Client: The target is a thioesterase domain-containing protein from Microbulbifer: MTEPSPKEFRELVKGFFEQIPFNKQIGLEMRELDLEQLTLSAAFELRPELIGNIWKNILHGGVIATALDTVGGLTAMVAAYQRLGDIHWKEKAERLSKLGTVDMRVDYLKPGRGEHFLCKGSILRTGNKLVVTRMELFNDSEELIATGTATYLY

The starting minibinder is: DEAETERDLDEFRRRVRHVGGERRRRVEDAIRQIERIMPELRELRDRGLYHTSMYGLILRDALAGFIIAAKQLLQ

Predicted starting complex, target first:
């Protein structure tokens, strides 16, 4: 099977990611997808709905955790897609439809201060049924706000 | 988009009759795969899941690949 161009594939992934209702509600927009390094980034802006501490204008911890998980999950999906390779499209679709989070650890390192946030996902390991990812959330001063490690089953 | 795919498929069906050998077999396979994928995508669209499901993403990626392959083989 001939694959679409990397540009076309990135557009499909971007469309899927941004249309997930919760990602849309947060305002997550995919920025970079490096298909060779298997790294992904997405960004969002501070909005009143995302604030957990109104006195200090700080992101809700739940928003931070969700951003890490959804970016990590998408990064894992792309890695699994590549690992499955040239198998029949129906088998690939069935396997990847089952991709889900087994566990996630979040380390909250600094208060979520900023107007713009960038979440990065990368691969620690891709196995036959498991993908382990690392995620990082930065503010507009490039300070590391939070980090995560997650395992996805597919 | 769907209408465009149907037009491409009709063109592939017409042009494959003028190709032989392994190229013909490969175009015919691409046609069969497109024909199997399209009903699945219509069902997802009817359910509002065309853009928001992993299954839909994989199907659209596969569909694009088969269309590209057929166009290249018929050049």
């Amino acid at each position: 099977m001939t694959e679409p161009s990397p540009k076309e594939f990135r557009e499909l992934v971007k469309g899927f990611f941004e249309q997930i209702p919760f990602n849309k509600q947060i305002g997550l927009e995919m920025r970079e997808l490096d298909l060779e390094q298997l790294t992904l980034s997405a960004a969002f802006e501070l909005r009143p709905e995302l604030i957990g501490n109104i006195w200090k204008n700080i992101l809700h911890g739940g928003v931070i955790a969700t951003a890490l998980d959804t970016v990590g999950g998408l990064t894992a999906m792309v890695a699994a897609y590549q690992r499955l390779g040239d198998i029949h499209w129906k088998e690939k679709a069935e396997r990847l439809s089952k991709l889900g989070t087994v566990d996630m650890r979040v380390d909250y390192l600094k208060p979520g201060r900023g107007e713009h946030f960038l979440c990065k996902g990368s691969i620690l390991r891709t196995g036959n049924k498991l993908v382990v990812t690392r995620m990082e959330l930065f503010n507009d001063s490039e300070e590391l706000i939070a980090t995560g490690t997650a395992t996805y089953l597919y | 988009d769907e209408a465009e795919t149907e037009r491409d498929l009709d063109e592939f069906r017409r042009r494959v009759r003028h190709v032989g050998g392994e190229r013909r077999r490969r175009v015919e396979d691409a046609i069969r795969q497109i024909e199997r994928i399209m009903p699945e995508l219509r069902e997802l669209r009817d359910r509002g899941l065309y853009h928001t499901s992993m299954y839909g993403l994989i199907l659209r990626d596969a569909l694009a690949g088969f269309i590209i392959a057929a166009k290249q083989l018929l050049q």

Consultant: All structures and outcomes here are computed predictions, untested by experiment.

Client: Would the binder's Met54Arg mutant be a stronger or weaker candidate for binding?

Consultant: Far weaker, the prediction suggests. Met54, on helix 3, nestles against the target's Phe16, Met77, Leu96 and Ser97. With arginine, no reliable binding arrangement emerges, probably because this largely greasy pocket cannot accommodate a charge.

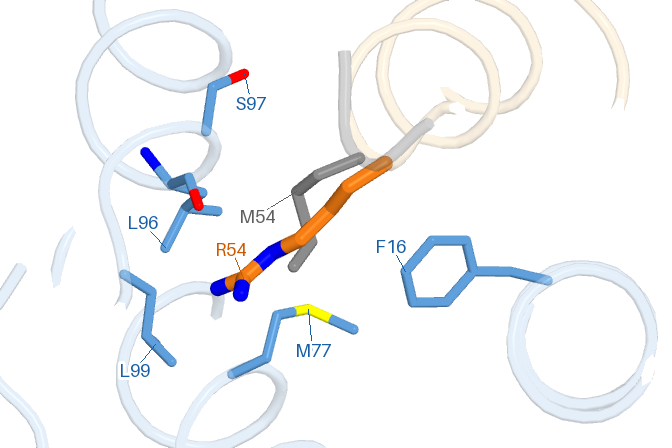
Met54Arg overlaid on the baseline pose, with the old side chain gray, the new orange, and target residues including Phe16, Met77 and Leu96 blue. Each close-up shows one of several predicted models, with close polar atoms joined by dashes; the discussion ignores those that don't recur across predictions.

Client: How do Thr52Ser and Ile68Arg together alter recognition of the target?

Consultant: Predicted recognition improves greatly, making this the baseline. Loop residue 52 touches target Gln19 either way. On helix 3, isoleucine rests on the target's Thr2 and Pro4; arginine keeps Pro4, hydrogen-bonds to Glu3's backbone and forms a salt bridge with Glu8. Those polar links may help, though neither change is tested alone.

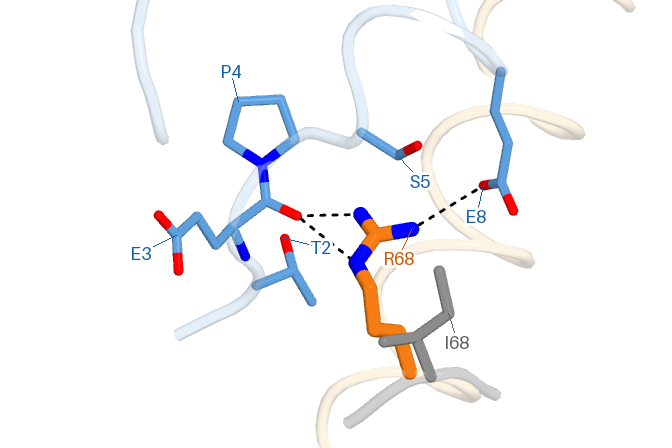
Ile68Arg beside target Thr2, Glu3, Pro4 and Glu8.

Client: Does Met54Ser with Ile58Met compromise recognition?

Consultant: Yes, severely: the model cannot place the binder with confidence. In the baseline, these helix 3 residues share target Leu96, with Ile58 also meeting Tyr81, Lys92 and Ala93. Little serine may leave methionine's pocket empty, but the two effects are entangled.

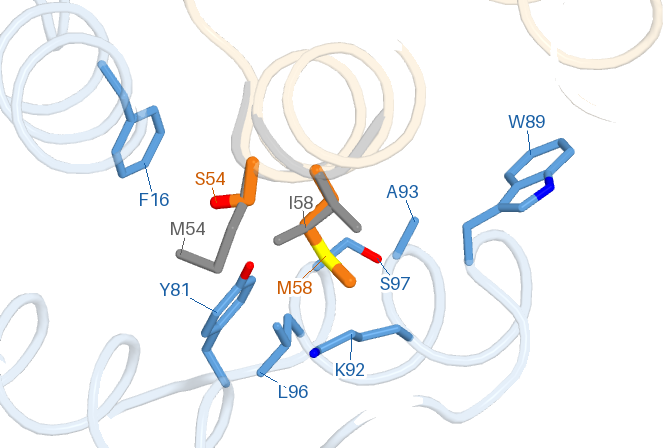
Met54Ser and Ile58Met overlaid on the baseline pose, near target Phe16, Tyr81 and Leu96.

Client: Would Glu40Asn make a stronger or weaker candidate?

Consultant: Much weaker, by prediction. Glu40, on helix 2, lies against target Trp89 and pairs with Lys90's positive charge. Shorter, neutral asparagine loses that salt bridge and only grazes Trp89, which likely explains the drop.

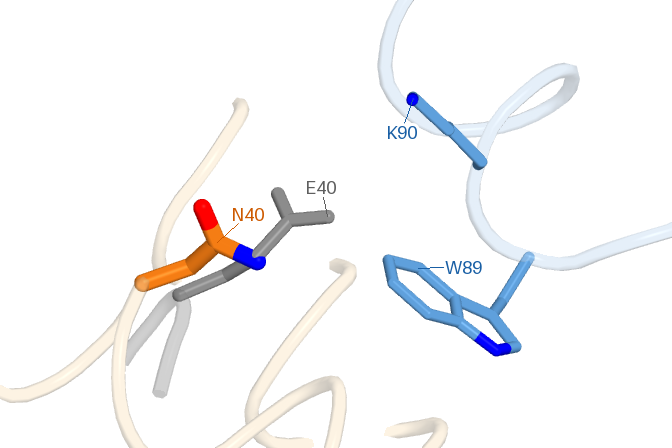
Glu40Asn beside target Trp89 and Lys90.

Client: How does Arg36Glu alter recognition?

Consultant: Modelled recognition improves, and the change joins the baseline. Arginine on helix 2 leans on target Trp89, whereas glutamate hardly reaches it. The benefit may be electrostatic, since the starting design puts Arg36 near the target's likewise positive Lys90.

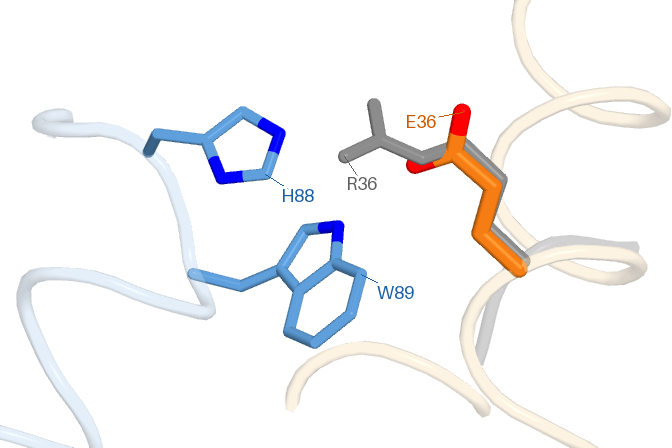
Arg36Glu beside target His88 and Trp89.

Client: Does Ile58Met with Ala69Glu compromise recognition?

Consultant: Yes, it is predicted to suffer. Residue 58 loses target Lys92. Residue 69, also on helix 3, goes from brushing target Thr2 to hydrogen-bonding with Met1's backbone, while binder Arg68 loses its bond to target Glu3. That trade may be unfavorable, but neither change can be singled out.

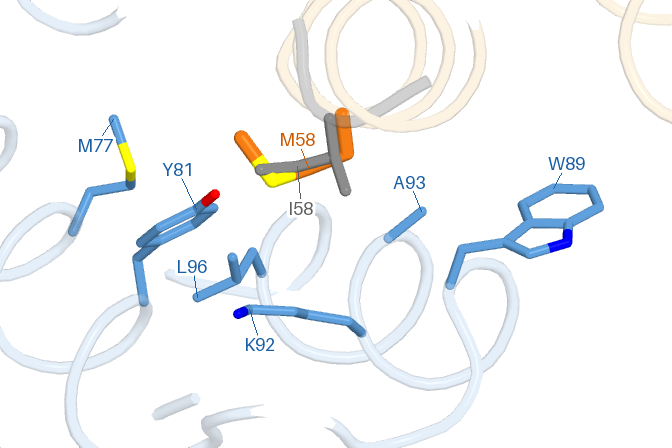
Ile58Met among target Tyr81, Lys92, Ala93 and Leu96.

Client: Would Ser53Phe be stronger or weaker?

Consultant: Far weaker, in the model. Either loop residue only skims target Phe16, but binder Glu40, Arg60 and Arg68 lose contacts with target Trp89, Leu12 and Glu3, respectively. The bulky ring may shift the binder without finding a pocket.

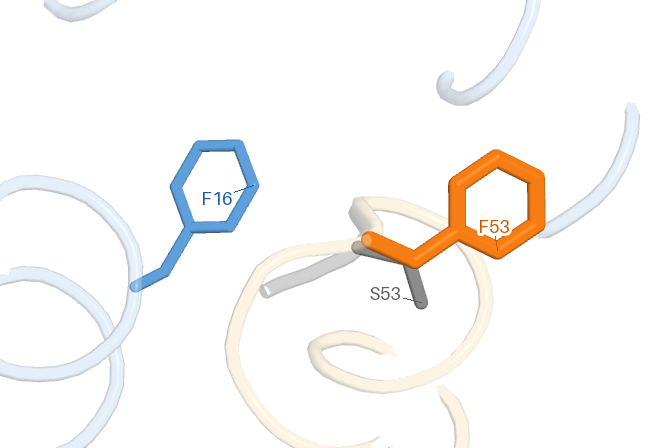
Ser53Phe beside target Phe16.

Client: What do Ile37Val and Met54Phe do to recognition?

Consultant: It worsens sharply in the prediction. Residue 37, on helix 2, retains target Trp89. Phenylalanine stays in methionine's pocket but exchanges target Ser97 for Leu99, and binder Ser52 leaves target Gln19. A rigid ring may fit poorly, though the smaller valine could contribute.

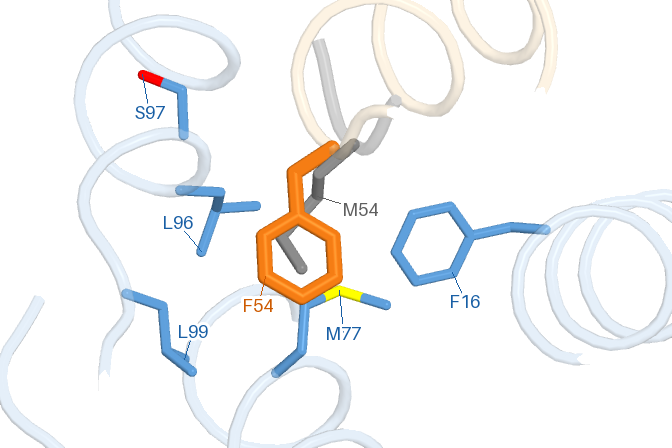
Met54Phe among target Phe16, Met77, Leu96 and Leu99.

Client: Does Gln72Phe compromise recognition?

Consultant: Yes, computed recognition declines. Glutamine, late in helix 3, scarcely meets target Thr2, and phenylalanine finds no lasting partner. Binder Glu40 slips off target Trp89 as Glu36 settles there, but these contacts offer no clear explanation.

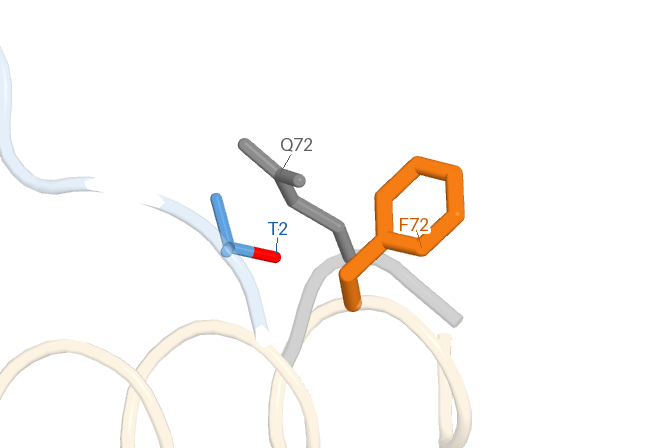
Gln72Phe beside target Thr2.

Client: Would Ile37Val with Glu40Arg be stronger or weaker?

Consultant: Much weaker is the expectation. Both positions still touch target Trp89, but arginine puts a like charge beside target Lys90, which now pairs with binder Glu36. Repulsion is plausible, although valine's share is unresolved.

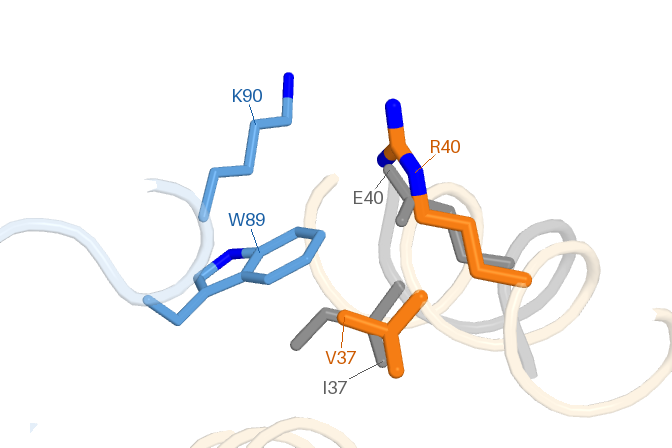
Ile37Val and Glu40Arg beside target Trp89 and Lys90.

Client: How does Gln33Leu alter recognition?

Consultant: Predicted recognition worsens greatly. Gln33, on helix 2, hydrogen-bonds to target Trp89. Leucine's side chain cannot, and the mutant has no dependable docked position, suggesting that this bond helps locate the binder.

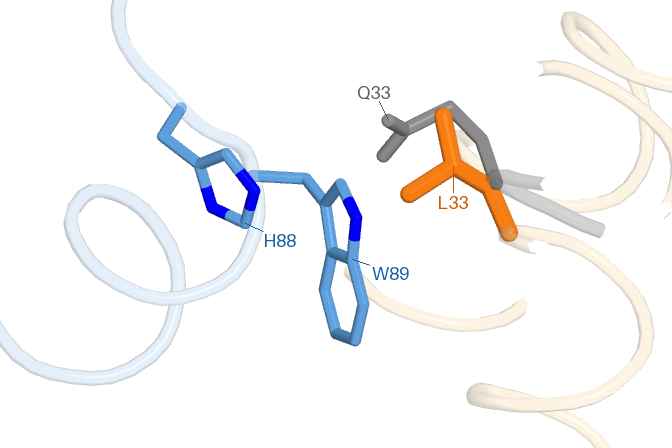
Gln33Leu beside target His88 and Trp89.

Client: Do Phe66Asp and Arg68Gln compromise recognition?

Consultant: Yes, badly, with no convincing complex predicted. Phe66, on helix 3, normally covers target Met1 and Trp89, while Arg68 pairs with target Glu8. Losing either the aromatic surface or the positive charge could be responsible.

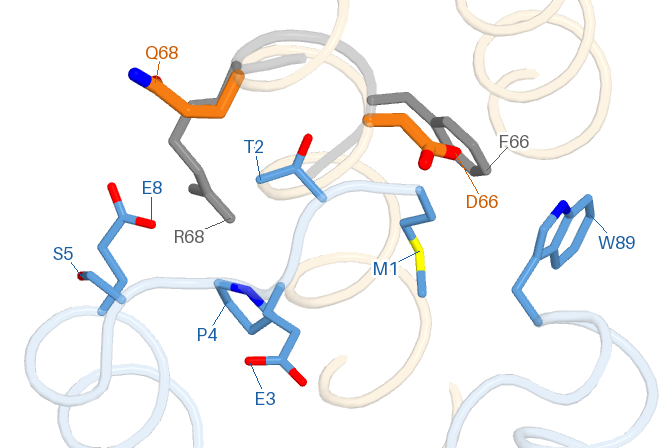
Phe66Asp and Arg68Gln overlaid on the baseline pose, near target Met1, Glu8 and Trp89.

Client: Is Ile58Gln a stronger or weaker candidate?

Consultant: Far weaker, as modelled. Glutamine keeps the target's Ala93 and Leu96 but gives up Tyr81 and Lys92. A polar amide probably suits this mostly nonpolar seat poorly.

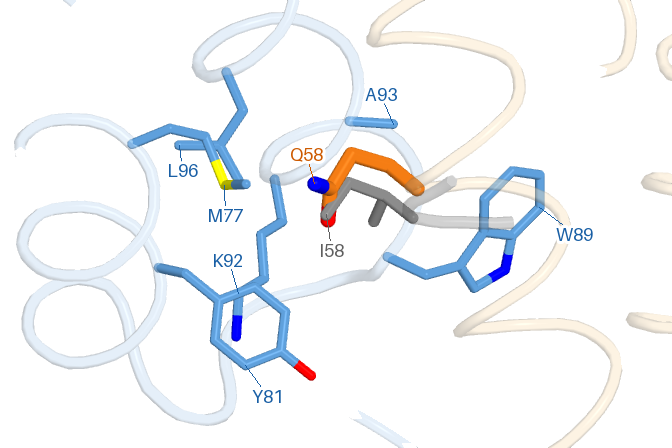
Ile58Gln among target Tyr81, Lys92, Ala93 and Leu96.

Client: How does Met54Trp affect recognition?

Consultant: It falls steeply in the prediction. Tryptophan keeps target Phe16, Met77 and Leu96 and trades Ser97 for Leu74, while binder Glu40 and Asp61 lose packing against target Trp89 and Tyr81. The pocket seems to care about size as well as greasiness.

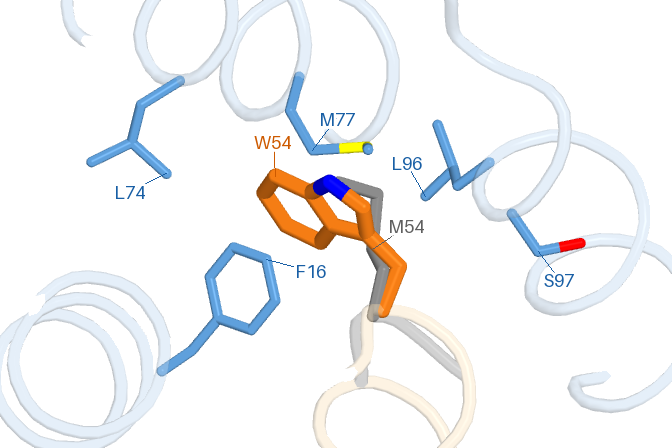
Met54Trp among target Phe16, Leu74, Met77 and Leu96.

Client: Does Ser53Asn compromise recognition?

Consultant: Yes, modelled recognition is poorer. Like serine, asparagine hardly engages target Phe16. Binder Leu57 moves from target Val13 to Met77, and Glu40 loses target Trp89, so the cost may be indirect.

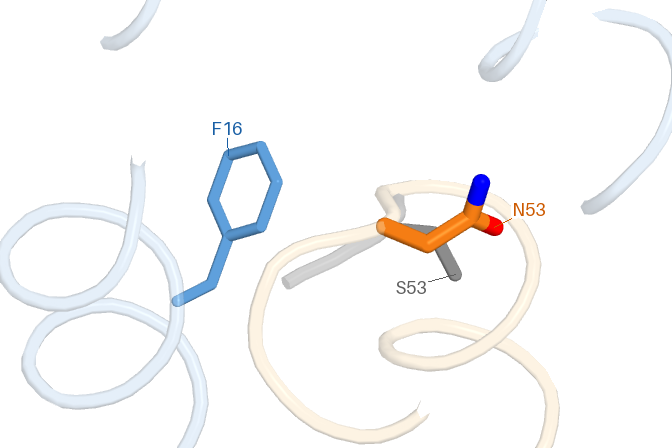
Ser53Asn beside target Phe16.

Client: Would His51Arg with Ala62Met be stronger or weaker?

Consultant: Much weaker by prediction, with no trustworthy placement. In the baseline, loop residue His51 touches target Gln19, and Ala62 on helix 3 sits against target Trp89. Methionine might crowd that tryptophan, but arginine could also be responsible.

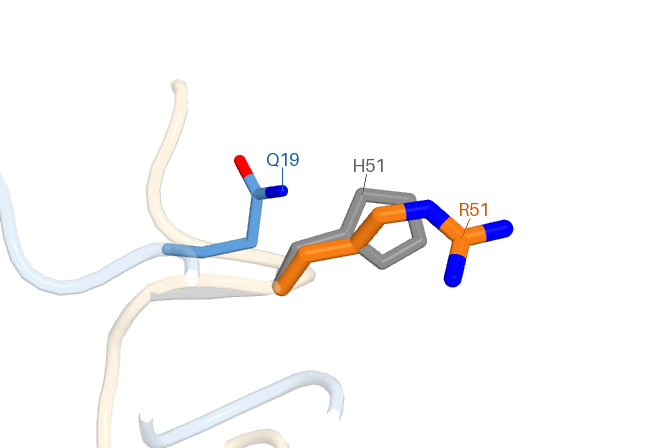
His51Arg beside target Gln19.

Client: How does Asp61Ile alter recognition?

Consultant: Predicted recognition improves greatly, and this becomes the baseline. Aspartate, on helix 3, touches target Pro4, Leu12 and Tyr81, hydrogen-bonding to the tyrosine. Isoleucine keeps all three neighbors and adds Phe9. Matching this hydrophobic patch apparently outweighs losing both that bond and binder Arg68's salt bridge.

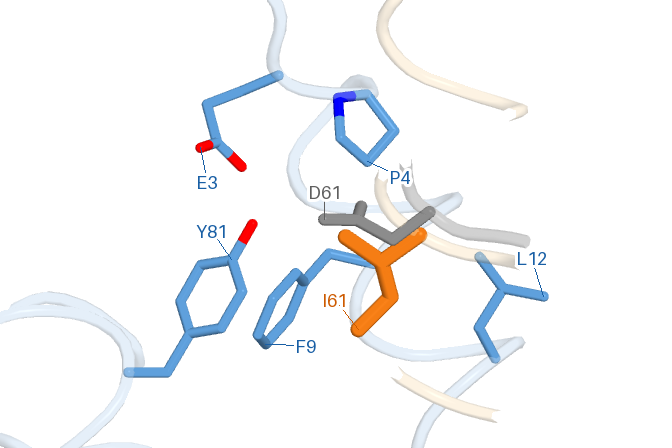
Asp61Ile among target Pro4, Phe9, Leu12 and Tyr81.

Client: Does Ile58Met alone compromise recognition?

Consultant: No, it is predicted to be about the same, so the baseline keeps isoleucine. Methionine retains target Tyr81, Ala93 and Leu96 and swaps Lys92 for Met77, seemingly providing comparable nonpolar packing.

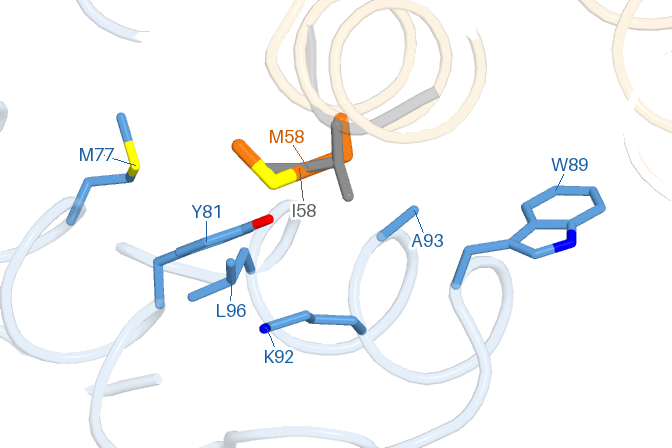
Ile58Met among target Met77, Tyr81, Ala93 and Leu96.

Client: Which design comes out best overall?

Consultant: The one carrying Thr52Ser, Ile68Arg, Arg36Glu and Asp61Ile, predicted to be far better than the start: DEAETERDLDEFRRRVRHVGGERRRRVEDAIRQIEEIMPELRELRDRGLYHSSMYGLILRIALAGFIRAAKQLLQ

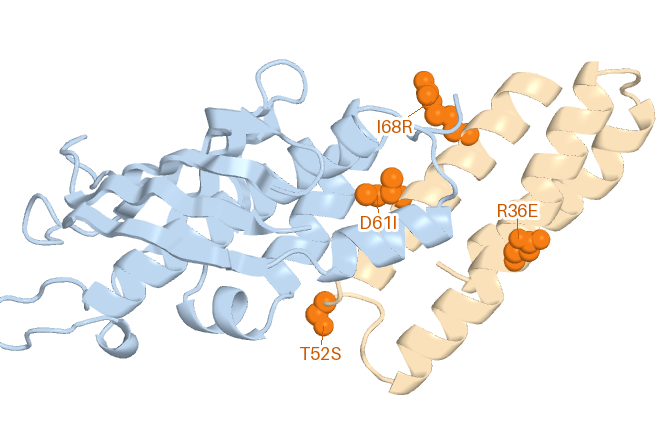
The final complex, with the target pale blue, the binder pale orange and side chains differing from the start as orange spheres.

Client: What does this target want from a binder?

Consultant: The predictions favor a nonpolar face on helix 3: methionine at 54 against target Phe16, Met77 and Leu96, isoleucine or perhaps methionine at 58, and isoleucine at 61 against target Phe9 and Leu12. Around target Trp89, they favor a hydrogen bond from binder Gln33, with Glu40 pairing with target Lys90 and glutamate over arginine at 36. Binder Ser52 and Arg68 are supported as a pair, while the case for keeping Ile37, His51, Ala62 and Phe66 rests on combined changes.

They argue against arginine or bulky rings at binder position 54, glutamine at 58, phenylalanine or asparagine at 53, phenylalanine at 72, and giving up the hydrogen bond at 33 or the negative charge at 40.